Binder design against a transcriptional regulator of the HxlR family

The target is an HxlR family transcriptional regulator from Acidobacteriaceae.

Target sequence: MGVSKKEISPCPIDVTLSVIDGRWKGTILWRLLDGPMRTNELRKSIPEITERMLLRHLREMTGAGILERHQEQGLPLKVHYSITPYGLTLVPVLDALCTWGREHLKRDLAT

Starting minibinder sequence: SKEKEEKAEKFREYQFLLARLLDKILEYLEKEGSEEEAEAFKKNRGMINASFLRAFYELSVEEQKKIIEEIKKLL

Structure prediction before any mutation:
Amino acid sequence: MGVSKKEISPCPIDVTLSVIDGRWKGTILWRLLDGPMRTNELRKSIPEITERMLLRHLREMTGAGILERHQEQGLPLKVHYSITPYGLTLVPVLDALCTWGREHLKRDLAT
Amino acid sequence: SKEKEEKAEKFREYQFLLARLLDKILEYLEKEGSEEEAEAFKKNRGMINASFLRAFYELSVEEQKKIIEEIKKLL
Repeated sequence: MGVSKKEISPCPIDVTLSVIDGRWKGTILWRLLDGPMRTNELRKSIPEITERMLLRHLREMTGAGILERHQEQGLPLKVHYSITPYGLTLVPVLDALCTWGREHLKRDLAT
Repeated sequence: SKEKEEKAEKFREYQFLLARLLDKILEYLEKEGSEEEAEAFKKNRGMINASFLRAFYELSVEEQKKIIEEIKKLL
């Protein structure tokens, strides 16, 4: 797999993985399905995540166009993250991955 | 474009309104439904929301405006 970085035209699956790669990105997307959330609301809903890791993932997901960061006028401390229409197209993809993962876990638990 | 920005704004506005509406539905289920109904709603809320968002995104801008107006009446 030691492919040169300079001239790679990525396989589509590698492109997908680069967008969703991250321990918490799926969880963040799932939480935002319940509605837009502020950073501290997201952090509280994912107790294991550090603030540094949360902010990094939010920056990456916003940069990929799957989330939107929005600051409401008149209340400068009210920044919300929400799913974009493009981000919504990932939901069935992640749902399928979760389904496969649950089935894979059953192989381990059958002992 | 102004049309693309308007659709993005409507989609964002709808997300806030839908979240408030689903909160009201959960409140109703907690008061008038069974504990099982409330828990099932909580568990499935994300996918329910995603279904509504998908349907909303495929509507025309005119239809989107009507939906937003109707939800506001319920809130």

Every complex described here is a computed model, and every binding outcome is a prediction drawn from such models rather than a measurement.

Round 1. Histidine in place of the binder's Phe11, with lysine in place of Phe16, is predicted to impair binding. In the starting design, these two rings on the first helix rest against the target, Phe11 on Thr84, Pro85 and Leu88, and Phe16 on Pro36 and His80. Their more polar replacements only graze the surface. Binder Arg12 also loses target Glu68 and His70, although Gln15 gains hydrogen bonds to the target backbone. Lost nonpolar contact is a likely cost, but it cannot be assigned to either edit alone.

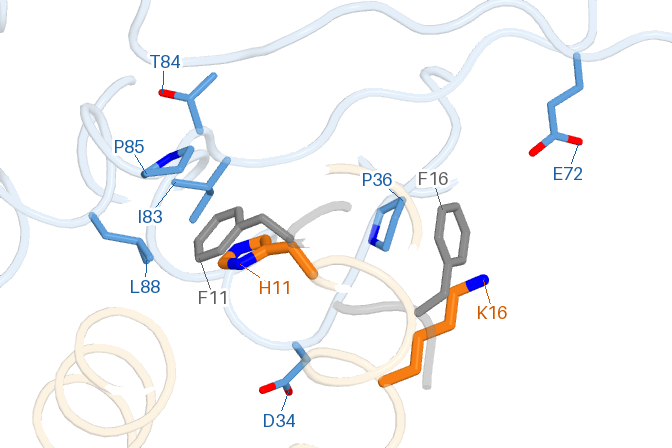
Histidine and lysine in place of Phe11 and Phe16, with old side chains gray, new ones orange, and target residues including Pro36, Pro85 and Leu88 blue. These views use one predicted model apiece and draw its polar contacts as dashes; the description keeps to bonds found in a majority of the models.

Round 2. With aspartate in place of Phe11, the design scores below the starting sequence, which remains the current lead. The short acid only brushes target Pro85, where the ring also covers Thr84 and Leu88. A new contact between binder Tyr57 and target Leu88 does not compensate. This single edit suggests that the largely nonpolar patch prefers a broad hydrophobic side chain to a charge that needs water around it.

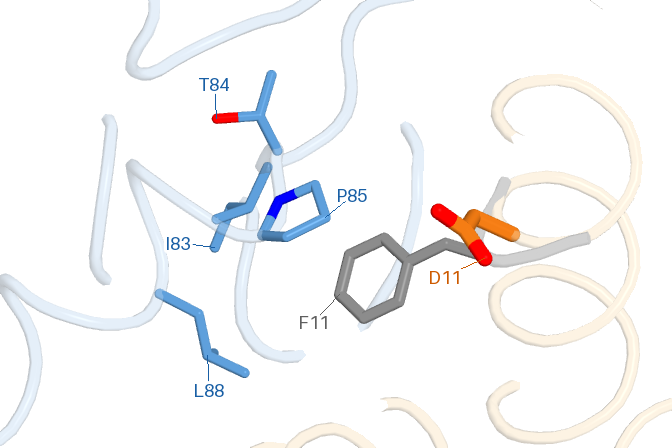
Aspartate in place of Phe11, beside target Ile83, Thr84, Pro85 and Leu88.

Round 3. Serine in place of Gly46 and tyrosine in place of Leu53, both on the binder's second helix, are together predicted to improve binding. Ser46 keeps glycine's backbone hydrogen bond to target Asp34, adds one from its side chain and meets target Leu33. Tyr53 retains leucine's contact with target Leu88, extends to Leu33 and Ile83, and hydrogen bonds to the Leu33 backbone. Both positions add interactions, so either or both may account for the gain. The pair is carried forward as the current lead.

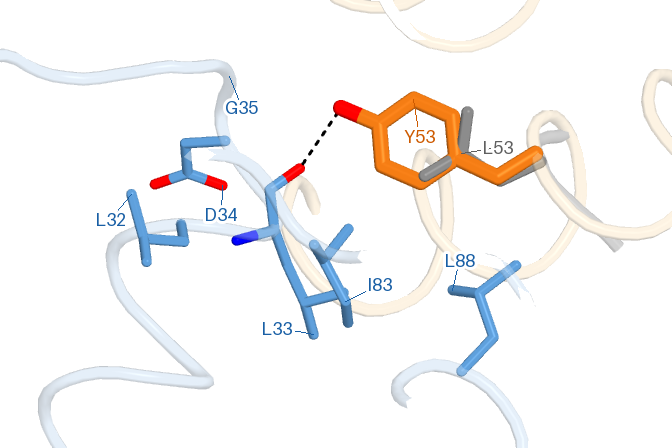
Tyrosine in place of Leu53, among target Leu33, Asp34, Ile83 and Leu88.

Round 4. The combination of histidine in place of Met47 and leucine in place of Asn49 is predicted to be deleterious. Met47 lies against target Val91 and Asp95, whereas histidine hydrogen bonds to Asp95 and gives up Val91. Leu49 still meets target Leu33, but its hydrocarbon side chain cannot reproduce asparagine's hydrogen bond to that residue's backbone. Contacts along the binder's first helix also rearrange, leaving several possible causes, and neither edit is kept.

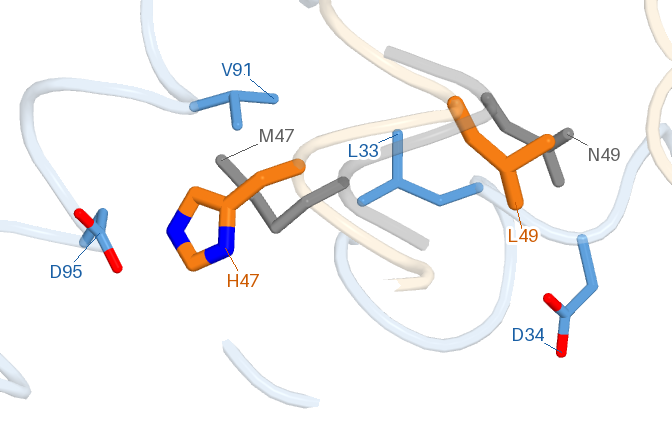
Histidine and leucine in place of Met47 and Asn49, with target Leu33, Asp34, Val91 and Asp95.

Round 5. Lysine in place of Ser46 is predicted to be neutral. It exchanges serine's hydrogen bonds to target Asp34 for a salt bridge, stays against Leu33, and reaches Trp30, where it bonds to the backbone. Meanwhile binder Arg45 loses its contact with Asp34. The gains and losses appear to cancel, and the current lead keeps serine.

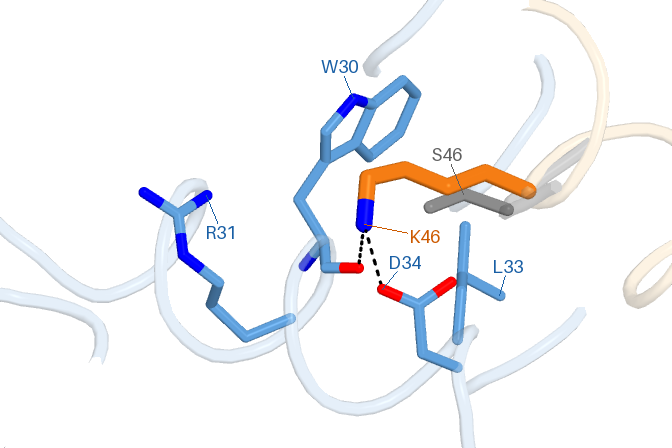
Lysine in place of Ser46, near target Trp30, Arg31, Leu33 and Asp34.

Round 6. Tyrosine in place of Asn49 scores far below the current lead. The ring lies against target Leu33 and Asp34, and a hydrogen bond to the Asp34 backbone replaces asparagine's bond to the Leu33 backbone. Binder Arg45 again parts from Asp34. The larger side chain may fit poorly among its present neighbors, though the contacts alone do not explain so large a drop.

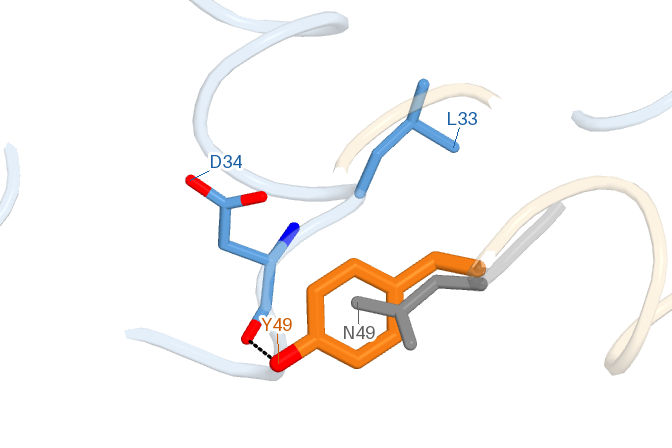
Tyrosine in place of Asn49, alongside target Leu33 and Asp34.

Round 7. Arginine in place of Gln15, together with histidine in place of Arg45, is predicted to impair binding severely. In the current lead, Gln15 touches target Pro36 and hydrogen bonds to the backbone of Ile83, in a target strand, while Arg45 rests against target Asp34. The variant cannot be placed reliably on the target, so its contacts are unknown. Losing the glutamine's backbone bond is a plausible factor, but the two edits are not separated.

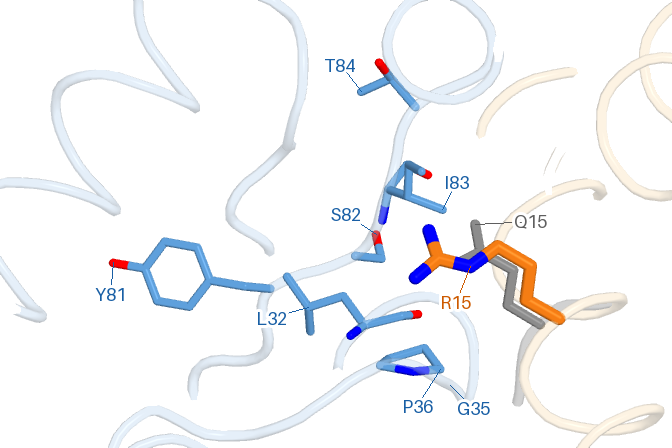
Arginine in place of Gln15, overlaid on the earlier design's pose near target Pro36, Ser82 and Ile83.

Round 8. A strongly deleterious effect is predicted for arginine in place of Tyr53. The tyrosine sits among target Leu33, Ile83 and Leu88, all hydrophobic, and bonds to the Leu33 backbone. No dependable binding arrangement emerges with arginine. A reasonable inference is that this site accepts uncharged, largely nonpolar side chains and offers little to offset the burial of a positive charge.

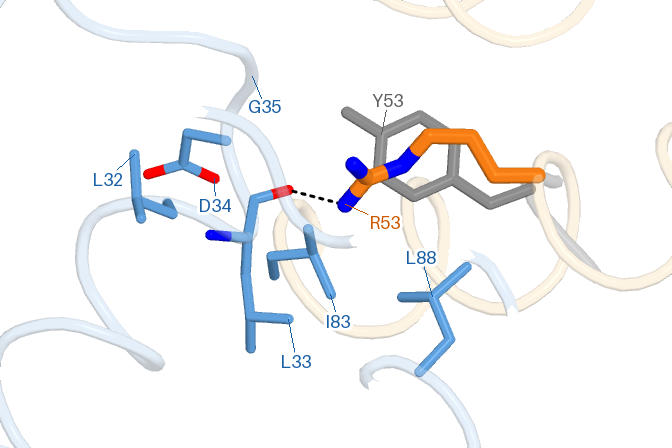
Arginine in place of Tyr53, with target Leu33, Ile83 and Leu88 among the residues drawn.

Round 9. With lysine in place of Asn49, the design scores far below the current lead. Lysine stays against target Leu33 and forms a salt bridge with Asp34, but the hydrogen bond to the Leu33 backbone disappears. Binder Arg45, Gln15 and Phe16 lose target Asp34, Pro36 and His80, respectively, while other contacts appear. The new charge pair may come at the price of a poorer fit across both binder helices.

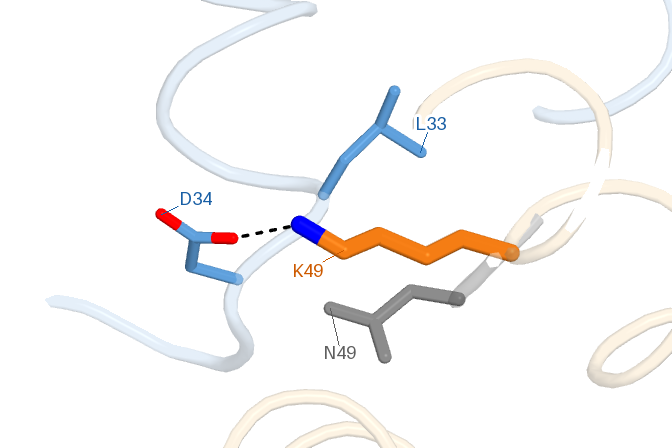
Lysine in place of Asn49, next to target Leu33 and Asp34.

Round 10. Glutamine in place of Arg12 and aspartate in place of Gln15 are jointly predicted to be highly deleterious. In the current lead, Arg12 forms a salt bridge with target Glu68 and leans on His70, while Gln15 bonds to the target's Ile83 backbone. The variant's position is too uncertain to assign contacts. Glutamine lacks the charge for that salt bridge, and aspartate is shorter than glutamine and has no amide donor, so either edit could contribute.

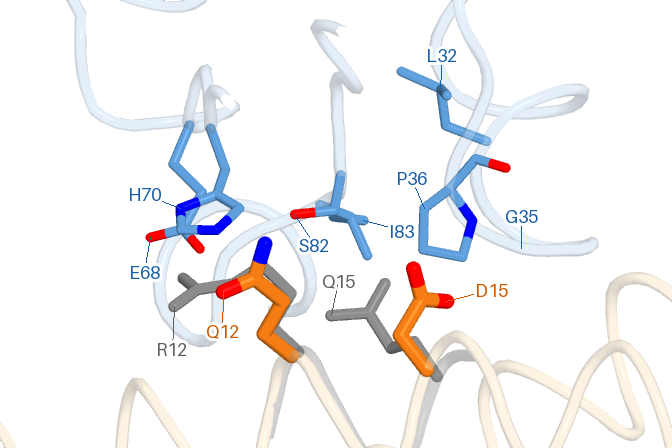
Glutamine and aspartate in place of Arg12 and Gln15, overlaid on the earlier design's pose with target Pro36, Glu68, His70 and Ile83.

Round 11. Leucine in place of Phe16, paired with arginine in place of Met47, is predicted to impair binding. Leu16 keeps target Pro36 but no longer reaches His80 as the ring does. Arg47 only skims target Asp95, forming no salt bridge despite the opposite charges, and loses methionine's contact with Val91. Thinner packing at either position could explain the result.

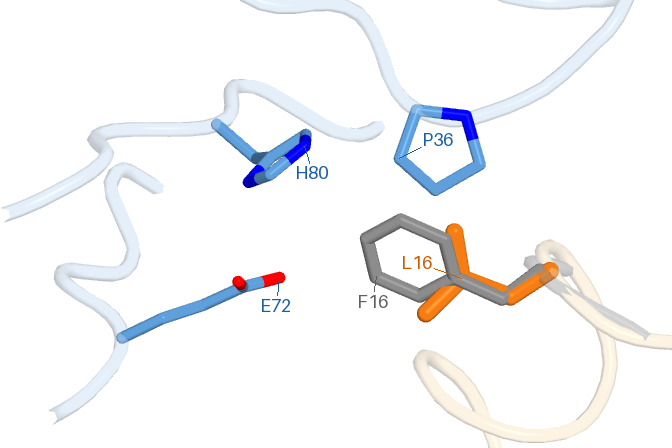
Leucine in place of Phe16, with target Pro36, Glu72 and His80.

Round 12. Lysine in place of Phe11 scores far below the current lead. The phenylalanine covers target Thr84 and Pro85, and the lysine variant yields no trustworthy model of the complex. Since aspartate also scores below phenylalanine here, the likely problem is the exchange of a hydrophobic ring for a charge of either sign.

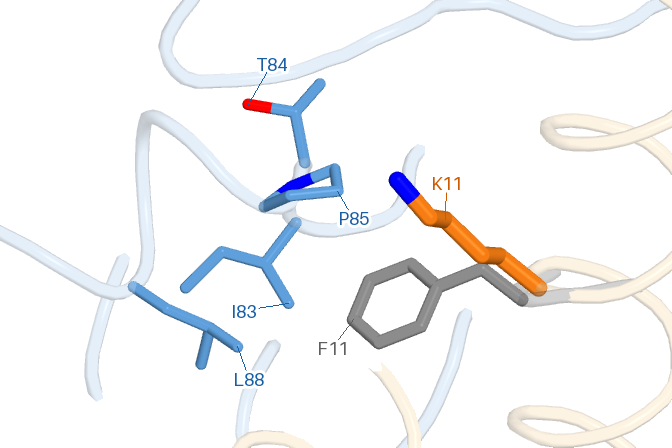
Lysine in place of Phe11, overlaid on the earlier design's pose beside target Thr84, Pro85 and Leu88.

Round 13. Serine in place of Arg54 leaves predicted binding essentially unchanged. Both side chains make only glancing contact with target Leu88. Tolerance of such a change in size and charge suggests that this position contributes little in the current lead, which retains arginine.

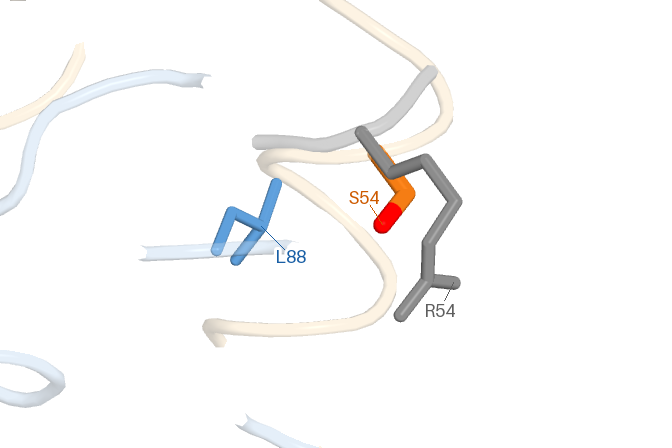
Serine in place of Arg54, near target Leu88.

Round 14. Leucine in place of Tyr57 is predicted to be beneficial. Like tyrosine, it rests on target Pro85, and the visible difference is that binder Arg54 now sits more fully against target Leu88. The smaller side chain may let this end of the helix settle closer, although the contacts offer only a thin explanation. Leu57 joins Ser46 and Tyr53 in the current lead.

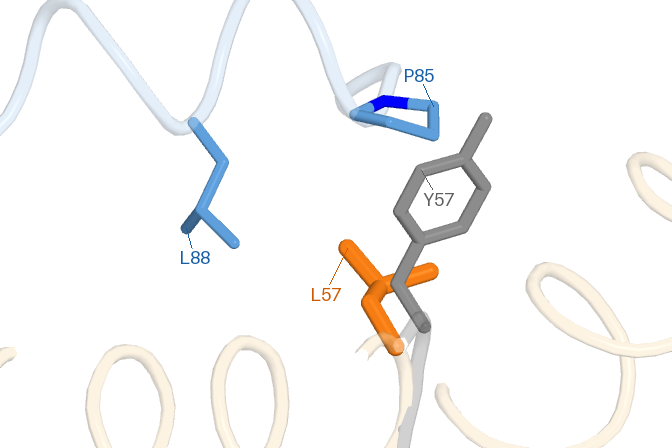
Leucine in place of Tyr57, beside target Pro85 and Leu88.

Round 15. Combining lysine in place of Ser46 with tyrosine in place of Asn49 gives a design that scores below the current lead. In that lead, Ser46 hydrogen bonds to target Asp34 and the Trp30 backbone. Lysine keeps the Trp30 bond and forms a salt bridge with Asp34, while Tyr49 again bonds to the backbone of Asp34 instead of Leu33. Binder Arg45, Met47 and Tyr53 lose target Asp34, Val91 and Ile83, respectively, which suggests that the added bulk unsettles its neighbors.

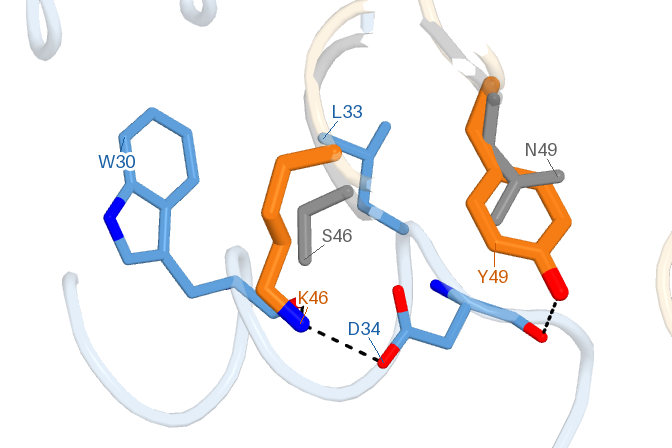
Lysine and tyrosine in place of Ser46 and Asn49, with target Trp30, Leu33 and Asp34.

Round 16. Glutamate in place of Ser46, with leucine in place of Tyr53, is predicted to be deleterious. Glu46 touches target Trp30 and Leu33 but lacks serine's hydrogen bonds, and it brings a negative charge near Asp34. Leu53 keeps only target Leu88, giving up tyrosine's interactions with Leu33 and Ile83. A new salt bridge from binder Arg45 to Asp34 apparently does not cover these combined losses.

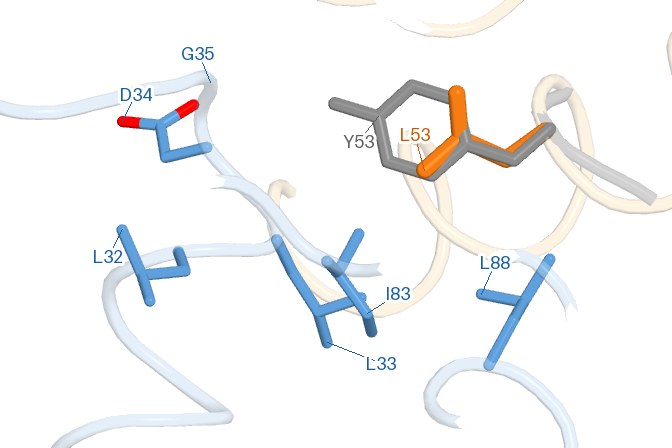
Leucine in place of Tyr53, among target Leu33, Ile83 and Leu88.

Round 17. Tyrosine in place of Asn49, with leucine in place of Tyr53, is predicted to improve binding. Tyr49 now lies over target Leu33 and Gly35, and Leu53 meets Leu88. Both positions give up their hydrogen bonds to the Leu33 backbone, and binder Ser46 loses its bonds to target Trp30 and Asp34. In exchange, binder Arg45 bonds to the backbones of Leu33 and Asp34 and forms a salt bridge with Asp34. Positions 49 and 53 are one helical turn apart, so the smaller leucine may give Tyr49 room that it lacks beside Tyr53 in rounds 6 and 15. Both edits are kept.

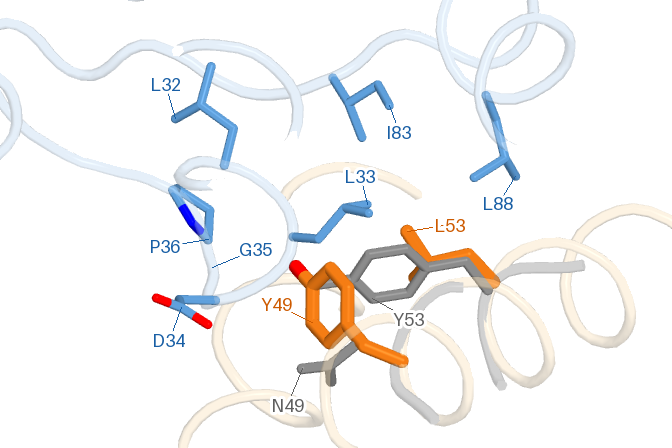
Tyrosine and leucine in place of Asn49 and Tyr53, with target Leu33, Asp34, Gly35 and Leu88.

The round 17 design is the best overall. It scores far above the start, and its interface is predicted with confidence. It carries serine in place of Gly46, tyrosine in place of Asn49 and leucine in place of Tyr57, with position 53 back at its original leucine.

Final sequence: SKEKEEKAEKFREYQFLLARLLDKILEYLEKEGSEEEAEAFKKNRSMIYASFLRAFLELSVEEQKKIIEEIKKLL

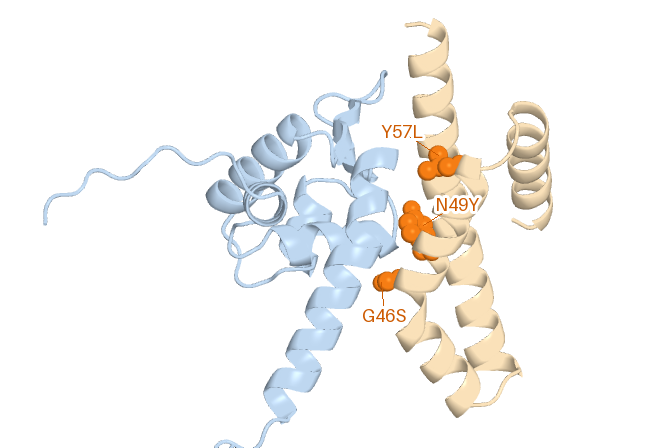
The whole final complex, with the target pale blue, the binder pale orange and the side chains that differ from the start as orange spheres.

On the binder's first helix, the predictions favor keeping the original contacts: aromatic Phe11 over target Thr84 and Pro85, positive Arg12 at Glu68, the Gln15 amide at the Ile83 backbone, and aromatic Phe16 against Pro36 and His80. The evidence is clearest at position 11, where charges of either sign are disfavored. The other three are changed only in paired edits, so their individual needs are less certain.

On the second helix, the predictions favor nonpolar side chains facing the target's helix, with Met47 at Val91, Leu53 at Leu88 and Leu57 at Pro85, although methionine is also tested only in pairs. Around target Leu33, Asp34 and Gly35, they favor the combination of Arg45 for charge pairing and backbone hydrogen bonds, serine at 46 and tyrosine at 49. Lysine at 46 and serine at 54 are each neutral in an earlier lead. Binder positions 49 and 53 are best chosen together: Tyr49 with Leu53 scores above Asn49 with Tyr53, while tyrosine at both is disfavored. The predictions also argue against lysine at 49 and arginine at 53, and against counting on a new salt bridge to target Asp34 when it comes with the loss of Arg45's contact there.